The starting design is a 92-residue minibinder with no settled place on its target: the prediction cannot say with confidence how the two fit together. That target is a glutaredoxin domain-containing protein from unclassified Caudoviricetes.

Target sequence: MSSEQFFIVYTKPKCPYCTLAVDLLNEHGKIFDVVDLLQDQKSMSYIKGRGCTTVPQVFTATQVGRHLQRKELIGGHADLVKYFKKKN

Starting binder: SPEDEAIILKLLRLFVKAIWLYQAGAISLNSVNISVKSHVRVMARKNAIVRRNKKRIIRAYNRFDNIVKERGIDLDKLSPKELEALEKEAMQ

Modelled complex:
């Protein structure tokens, strides 16, 4: 339960690479939360504060109680591709 | 066939886990819906069993979701046997 690897994907509307990132997570049977930055000002502020200027931004995540907590920044779609290639 | 049933159940269990996270407040309902629709779509491109069973997979998910909503089920309170019984019911 709490040991499974979850993900959070930060997105904006009309984002082809966001769609590709979500599809890649689904190809690997992963469960994730999708956050639209235009509808979540706290998330937008956090992402900007991290110095991230593009979407998608993908994090690994873990369940902590009733929350999905960000763990490590993977990056964009290309970084997610690399992440799954390194899974050894 | 037994192979078809196994794949349908595997996907249903993945979606059940997504519902569980939603009930816990960890992910949004929109994220559950995206996971279900995108996963079936993506898998159907690569897997003939999923492709020929798309309707059954979606039906099983919808039946499970309706059972949970109609009966007011908190997935955290189910035993493994109770959960398995609901999954089997949804598959019918």
């Amino acid at each position: 339960m709490s040991s499974e690897q979850f993900f959070i994907v930060y997105t904006k509307p009309k984002c082809p690479y966001c769609t590709l990132a979500v599809d890649l997570l689904n190809e690997h049977g992963k469960i994730f939360d999708v956050v639209d930055l235009l509808q979540d000002q706290k998330s937008m502020s956090y992402i900007k504060g991290r110095g991230c200027t593009t979407v998608p931004q993908v994090f690994t995540a873990t369940q902590v109680g009733r929350h999905l907590q960000r763990k490590e920044l993977i990056g964009g779609h290309a970084d997610l591709v690399k992440y799954f290639k390194k899974k050894n | 066939s037994p192979e078809d049933e196994a794949i349908i159940l595997k996907l249903l269990r993945l979606f059940v886990k997504a519902i569980w996270l939603y009930q816990a407040g960890a992910i949004s309902l929109n994220s559950v819906n995206i996971s279900v629709k995108s996963h079936v779509r993506v898998m159907a491109r690569k897997n003939a069993i999923v492709r020929r069973n798309k309707k059954r997979i979606i039906r099983a998910y919808n039946r499970f979701d309706n059972i949970v909503k109609e009966r007011g089920i908190d997935l955290d309170k189910l035993s493994p046997k109770e959960l398995e019984a609901l999954e089997k019911e949804a598959m019918q």

All structures and outcomes here come from computation, and none from measurements at the bench. Each candidate makes one mutation in the best design so far and is compared with it.

The first candidate, G25Q, gives a glycine in a binder loop a polar side chain, and it is inferior by the score. Glycine allows backbone turns that glutamine finds difficult, but neither version docks reliably, so no contact can be blamed.

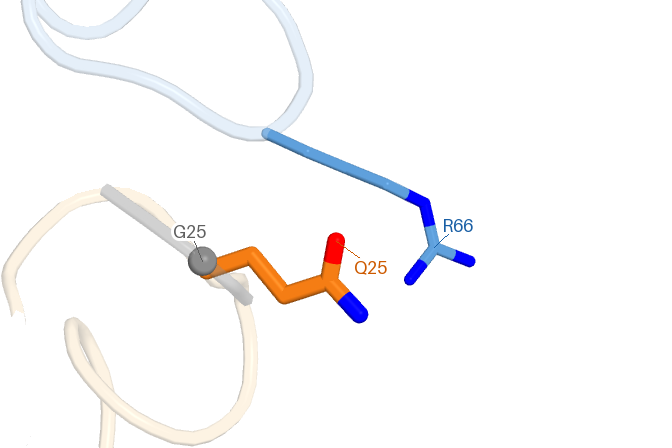
Close-up of G25Q with target R66, showing the old side chain in gray, the new one in orange and the target residue in blue. Each close-up shows one of several predicted models, with close polar atoms joined by dashes; only those that persist from model to model count as bonds in the text.

I27Y puts an aromatic ring in place of a branched aliphatic side chain in the same loop. The calculation disfavors it. The binder's placement is uncertain before and after, which leaves the cause open.

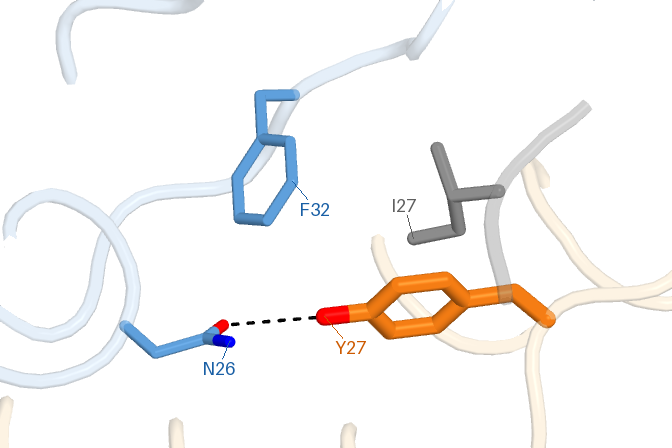
Close-up of I27Y with target N26 and F32, the old binder laid onto the new pose.

Between those two positions, A26N is predicted to diminish binding. Asparagine offers hydrogen-bonding groups that alanine's methyl lacks, yet the binder still finds no dependable position, and alanine stays.

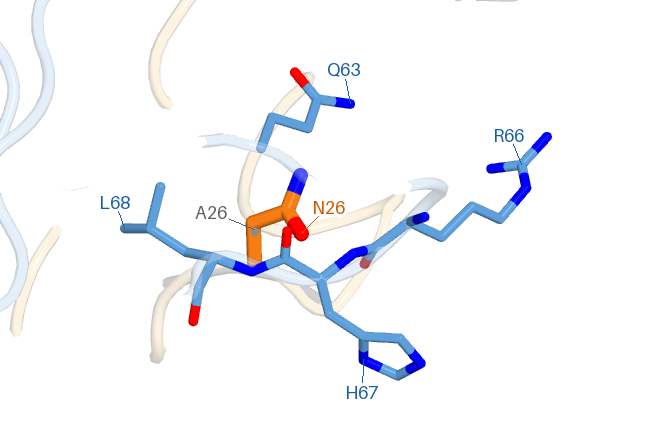
Close-up of A26N with target Q63, R66, H67 and L68.

In the binder's first helix, W20I leaves the score about where it was. Trading the broad indole ring for a smaller hydrophobic group does not resolve the docking, and the mutation is not kept.

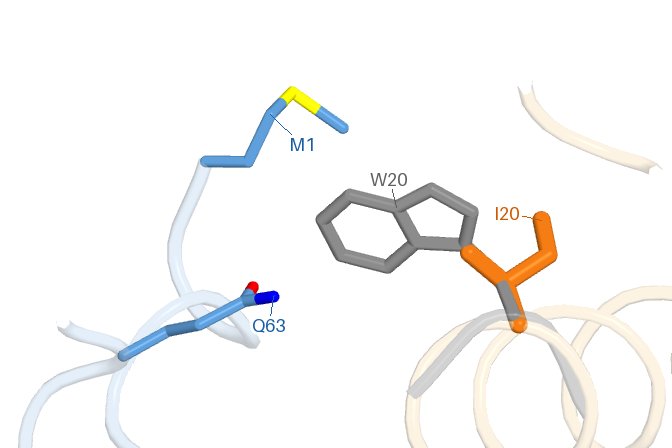
Close-up of W20I with target M1 and Q63.

With K17Y, a turn earlier in that helix, the modelled interaction gets weaker. A flexible, positively charged side chain becomes a neutral ring, but neither complex is certain enough to show whether charge or shape matters.

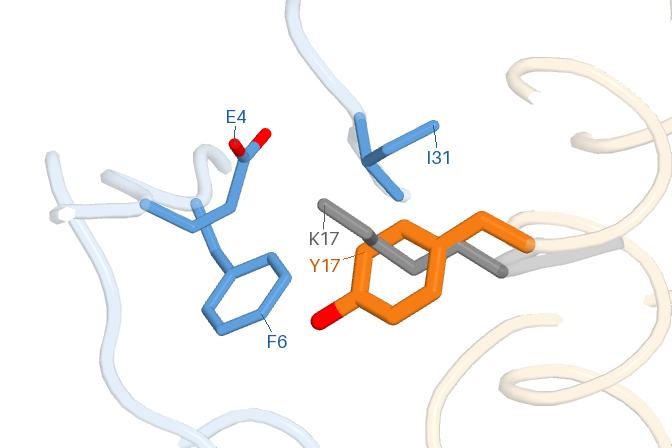
Close-up of K17Y with target E4, F6 and I31.

E5D, near the start of the first helix, makes no real difference to the calculation. The side chain keeps its negative charge and loses one carbon, while the binder remains unplaced. Glutamate is retained.

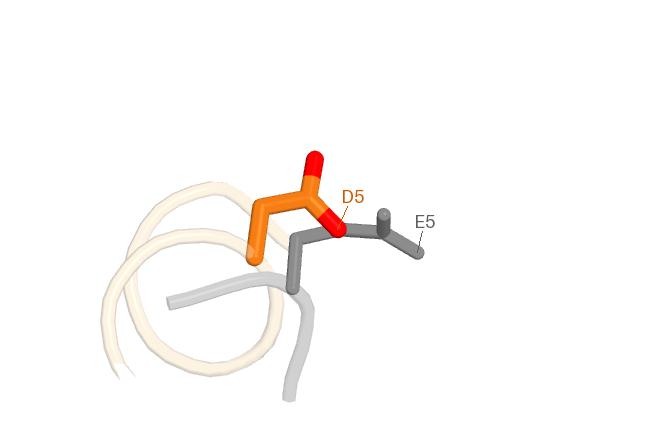
Close-up of E5D, with no target residue near enough to be drawn.

K46R, in the second helix, is predicted to be about neutral. One long, positive side chain replaces another without producing a trustworthy complex. The starting sequence is still the best design so far.

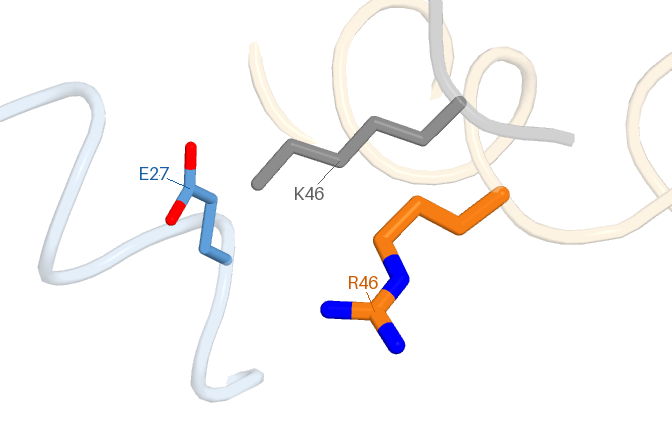
Close-up of K46R with target E27.

A24L enlarges a side chain at the end of the first helix and is predicted to boost binding. Where the alanine version had no reliable placement, the leucine now rests against R66, in a target loop. Arginine has a charged tip, but its hydrocarbon stem can partner a nonpolar group, and leucine's longer reach may give the binder a foothold there. A24L is carried forward.

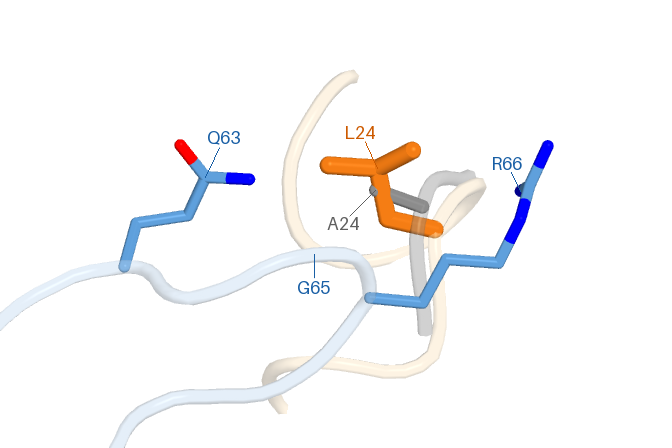
Close-up of A24L with target Q63, G65 and R66.

Next door, Q23F is disfavored relative to the new leucine design. The glutamine only grazes target R66, and with phenylalanine in its place the docking becomes uncertain again. So faint a contact does not readily explain the loss, and Q23 stays.

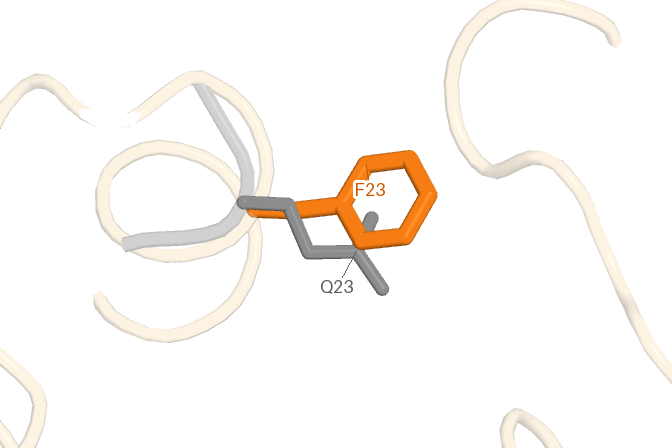
Close-up of Q23F, with no target residue close enough to appear.

L21I moves the branch point of a first-helix side chain closer to the backbone, and the result is inferior by the score. Leucine lies against target F6, while isoleucine touches both F6 and I31.

Other contacts shift too. Binder W20 meets target M1, binder A26 meets target Q63, and binder S28 hydrogen-bonds to target D33. Meanwhile binder L14, K17 and L24 lose their packing against target I31, E4 and R66, respectively. The new shape seems to reseat the helix at the expense of more useful contacts, so leucine is kept.

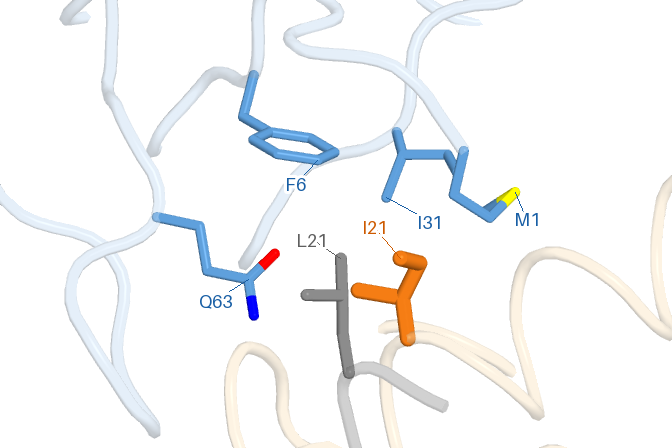
Close-up of L21I with target M1, F6, I31 and Q63.

In the second helix, S31I is predicted to be severely damaging. The serine sits against a target strand, where it hydrogen-bonds to D33 and to the backbone of V34. With isoleucine, the binder can no longer be placed reliably. The site probably calls for a small polar group: isoleucine needs more room, and its side chain can replace neither bond. S31 is retained.

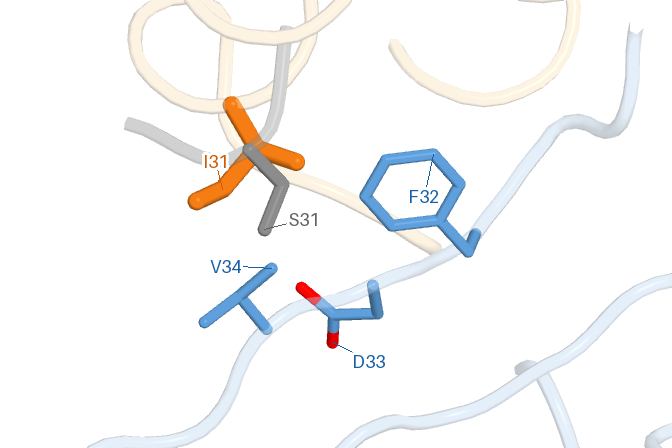
Close-up of S31I with target F32, D33 and V34.

One turn along, S35N makes the modelled interaction much stronger. Serine only brushes target N26 and F32, whereas asparagine settles against I31 and F32 and hydrogen-bonds to the F32 backbone. An exposed strand backbone offers polar partners at fixed positions, and the longer amide appears to reach one that the hydroxyl cannot.

Elsewhere, binder A18 gains contact with target I31, and binder L21 and L24 with target Q63. Binder K17 leaves target I31, binder A26 leaves target L68, and the backbone of binder S28 gives up a hydrogen bond to target D33. S35N joins A24L in the best design so far.

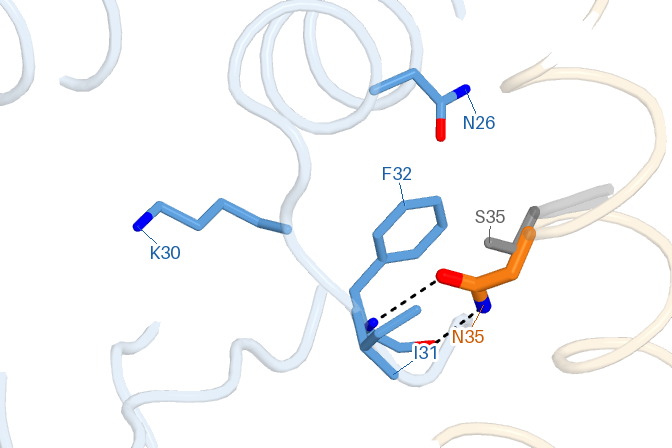
Close-up of S35N with target N26, K30, I31 and F32.

Back on the first helix, L14Y is predicted to diminish binding. Leucine covers target G29 and I31. Tyrosine keeps those contacts, adds K30, and hydrogen-bonds to N26 and the K30 backbone, which looks attractive in isolation.

However, binder K17 shifts from target F6 to I31, binder A18 loses I31, and binder W20 loses target Q63. New contacts from binder A26 to target L68 and from the binder H39 backbone to target N26 apparently do not compensate. The ring may disturb how the rest of the helix lies, and it is not adopted.

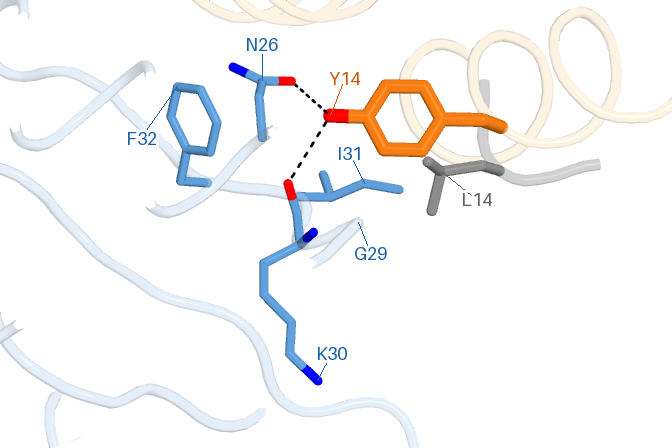
Close-up of L14Y with target N26, G29, K30, I31 and F32.

L14I tries an isomer of leucine at the same position, and the calculation disfavors it too. Isoleucine holds on to target I31 but loses G29. As with tyrosine, binder K17 gains contact with target I31 while binder A18 loses it. That shared shift suggests that leucine's particular shape lets its neighbors sit well, so L14 stays.

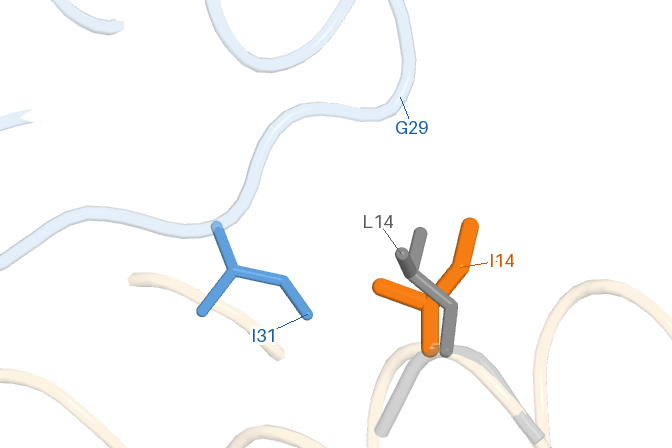
Close-up of L14I with target G29 and I31.

S38T adds a methyl group to a second-helix serine, and this candidate is far superior by the score. The serine makes only glancing contact with target N26. Threonine hydrogen-bonds to N26 and leans on V22, both on a target helix. Its two branches plausibly suit this mixed surface, with a hydroxyl for the amide and a methyl for the valine.

Binder R45 also gains a salt bridge to target D23, while binder S31 loses its close packing with target D33 but keeps the hydrogen bond. S38T is carried forward with A24L and S35N.

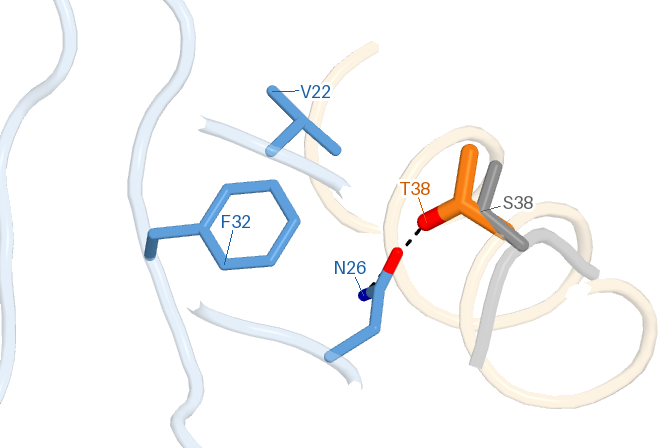
Close-up of S38T with target V22, N26 and F32.

N35I exchanges the amide at binder position 35 for a hydrocarbon of similar size, and the modelled interaction weakens. Isoleucine still contacts target I31 and F32, but the hydrogen bond to the F32 backbone is gone.

Several contacts revert to their earlier state. Binder K17, A26 and S28 regain target I31, L68 and D33, respectively, while binder A18, L21 and T38 lose target I31, Q63 and V22. Serine and isoleucine both lack the backbone bond and both trail asparagine, which supports the idea that this bond helps align the interface. N35 is kept.

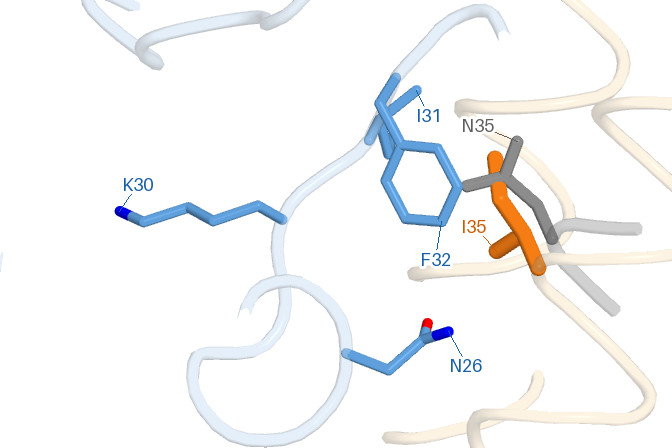
Close-up of N35I with target N26, K30, I31 and F32.

In the loop between the two helices, A26W is strongly disfavored by the calculation. Alanine touches only target H67. Tryptophan spreads across Q63, R66, H67 and L68 and hydrogen-bonds to the R66 backbone.

As it does so, binder W20 and L21 both lose target Q63, and binder L14 loses target G29, although binder L21 picks up target I31 and binder S31 nestles against target D33. The bulky ring probably wins its own contacts by displacing those of the first helix. Alanine stays.

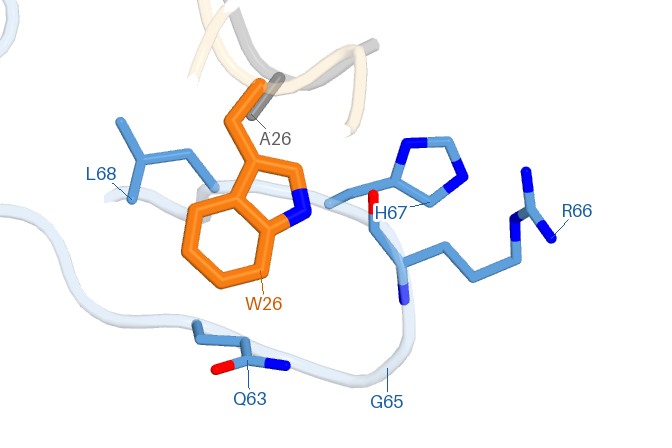
Close-up of A26W with target Q63, G65, R66, H67 and L68.

A26E places a negative charge at that position and is predicted to be damaging, though less so than tryptophan. Glutamate keeps alanine's contact with target H67, reaches L68, and hydrogen-bonds to H67 and the L68 backbone. Binder D76 gains a salt bridge to target R66, and binder S31 again presses against target D33.

In exchange, binder L21 and L24 lose target Q63, and the backbone of binder Q23 loses its hydrogen bond to target R66. Asparagine, tryptophan and glutamate have all trailed alanine here, the first in the starting design. Their chemistries differ, so size is the likeliest common problem, and A26 remains.

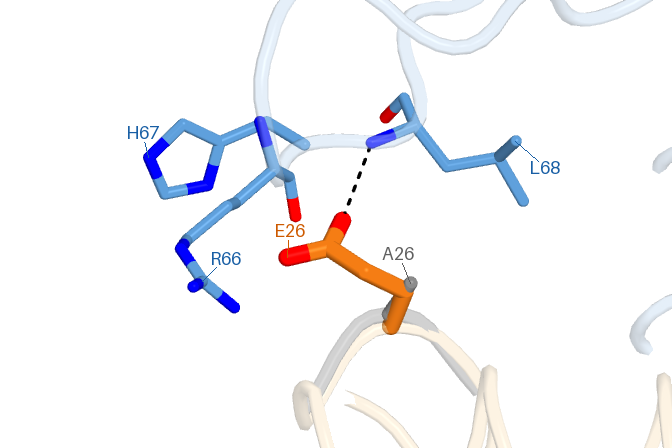
Close-up of A26E with target R66, H67 and L68.

The best design overall carries A24L, S35N and S38T. It is far superior to the start by the score, and its interface is now predicted with confidence.

Final binder: SPEDEAIILKLLRLFVKAIWLYQLGAISLNSVNINVKTHVRVMARKNAIVRRNKKRIIRAYNRFDNIVKERGIDLDKLSPKELEALEKEAMQ

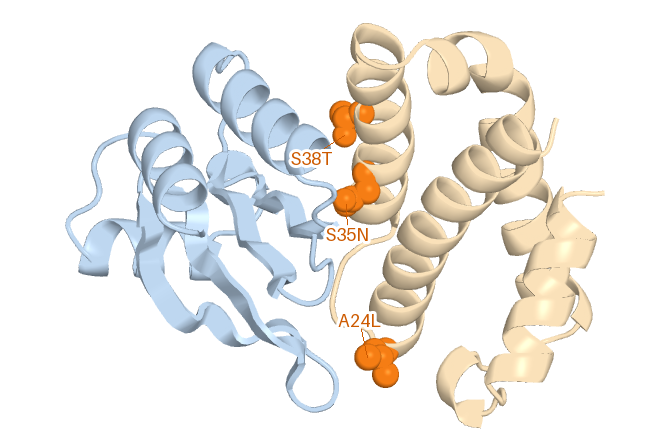
The whole final complex, with the target in pale blue, the binder in pale orange and the side chains changed by A24L, S35N and S38T as orange spheres.

Against this target, the predictions favor a binder with one mostly hydrophobic contact helix and one mostly polar one. On the first helix, binder L14 and A18 cover target I31, binder W20 and L21 cover target F6 and Q63, and binder K17 pairs with target E4. Leucine is preferred to isoleucine at positions 14 and 21, and to alanine at 24, where it reaches target Q63 and R66. In the adjoining loop, a small A26 fits beside target H67, and binder I27 lies against target D33 and L68.

On the second helix, the predictions favor compact polar side chains with just enough reach: serine at 31 for target D33 and the V34 backbone, asparagine at 35 for the target F32 backbone, and threonine at 38 for target N26 and V22. Binder I34, H39 and V42 add packing around them. Farther along, binder R41 and R45 form salt bridges with target D23, and binder K46 with target E27, so positive charge looks suitable there, although no candidate tests its removal.

The changes to avoid, by these calculations, are hydrophobic replacements for the hydrogen-bonding residues at binder positions 31 and 35, aromatic rings at 14 and 23, and larger side chains at 26. Several disfavored mutations gain contacts of their own while their neighbors lose others. The favored ones are modest extensions of small side chains that reach a nearby partner with matching chemistry.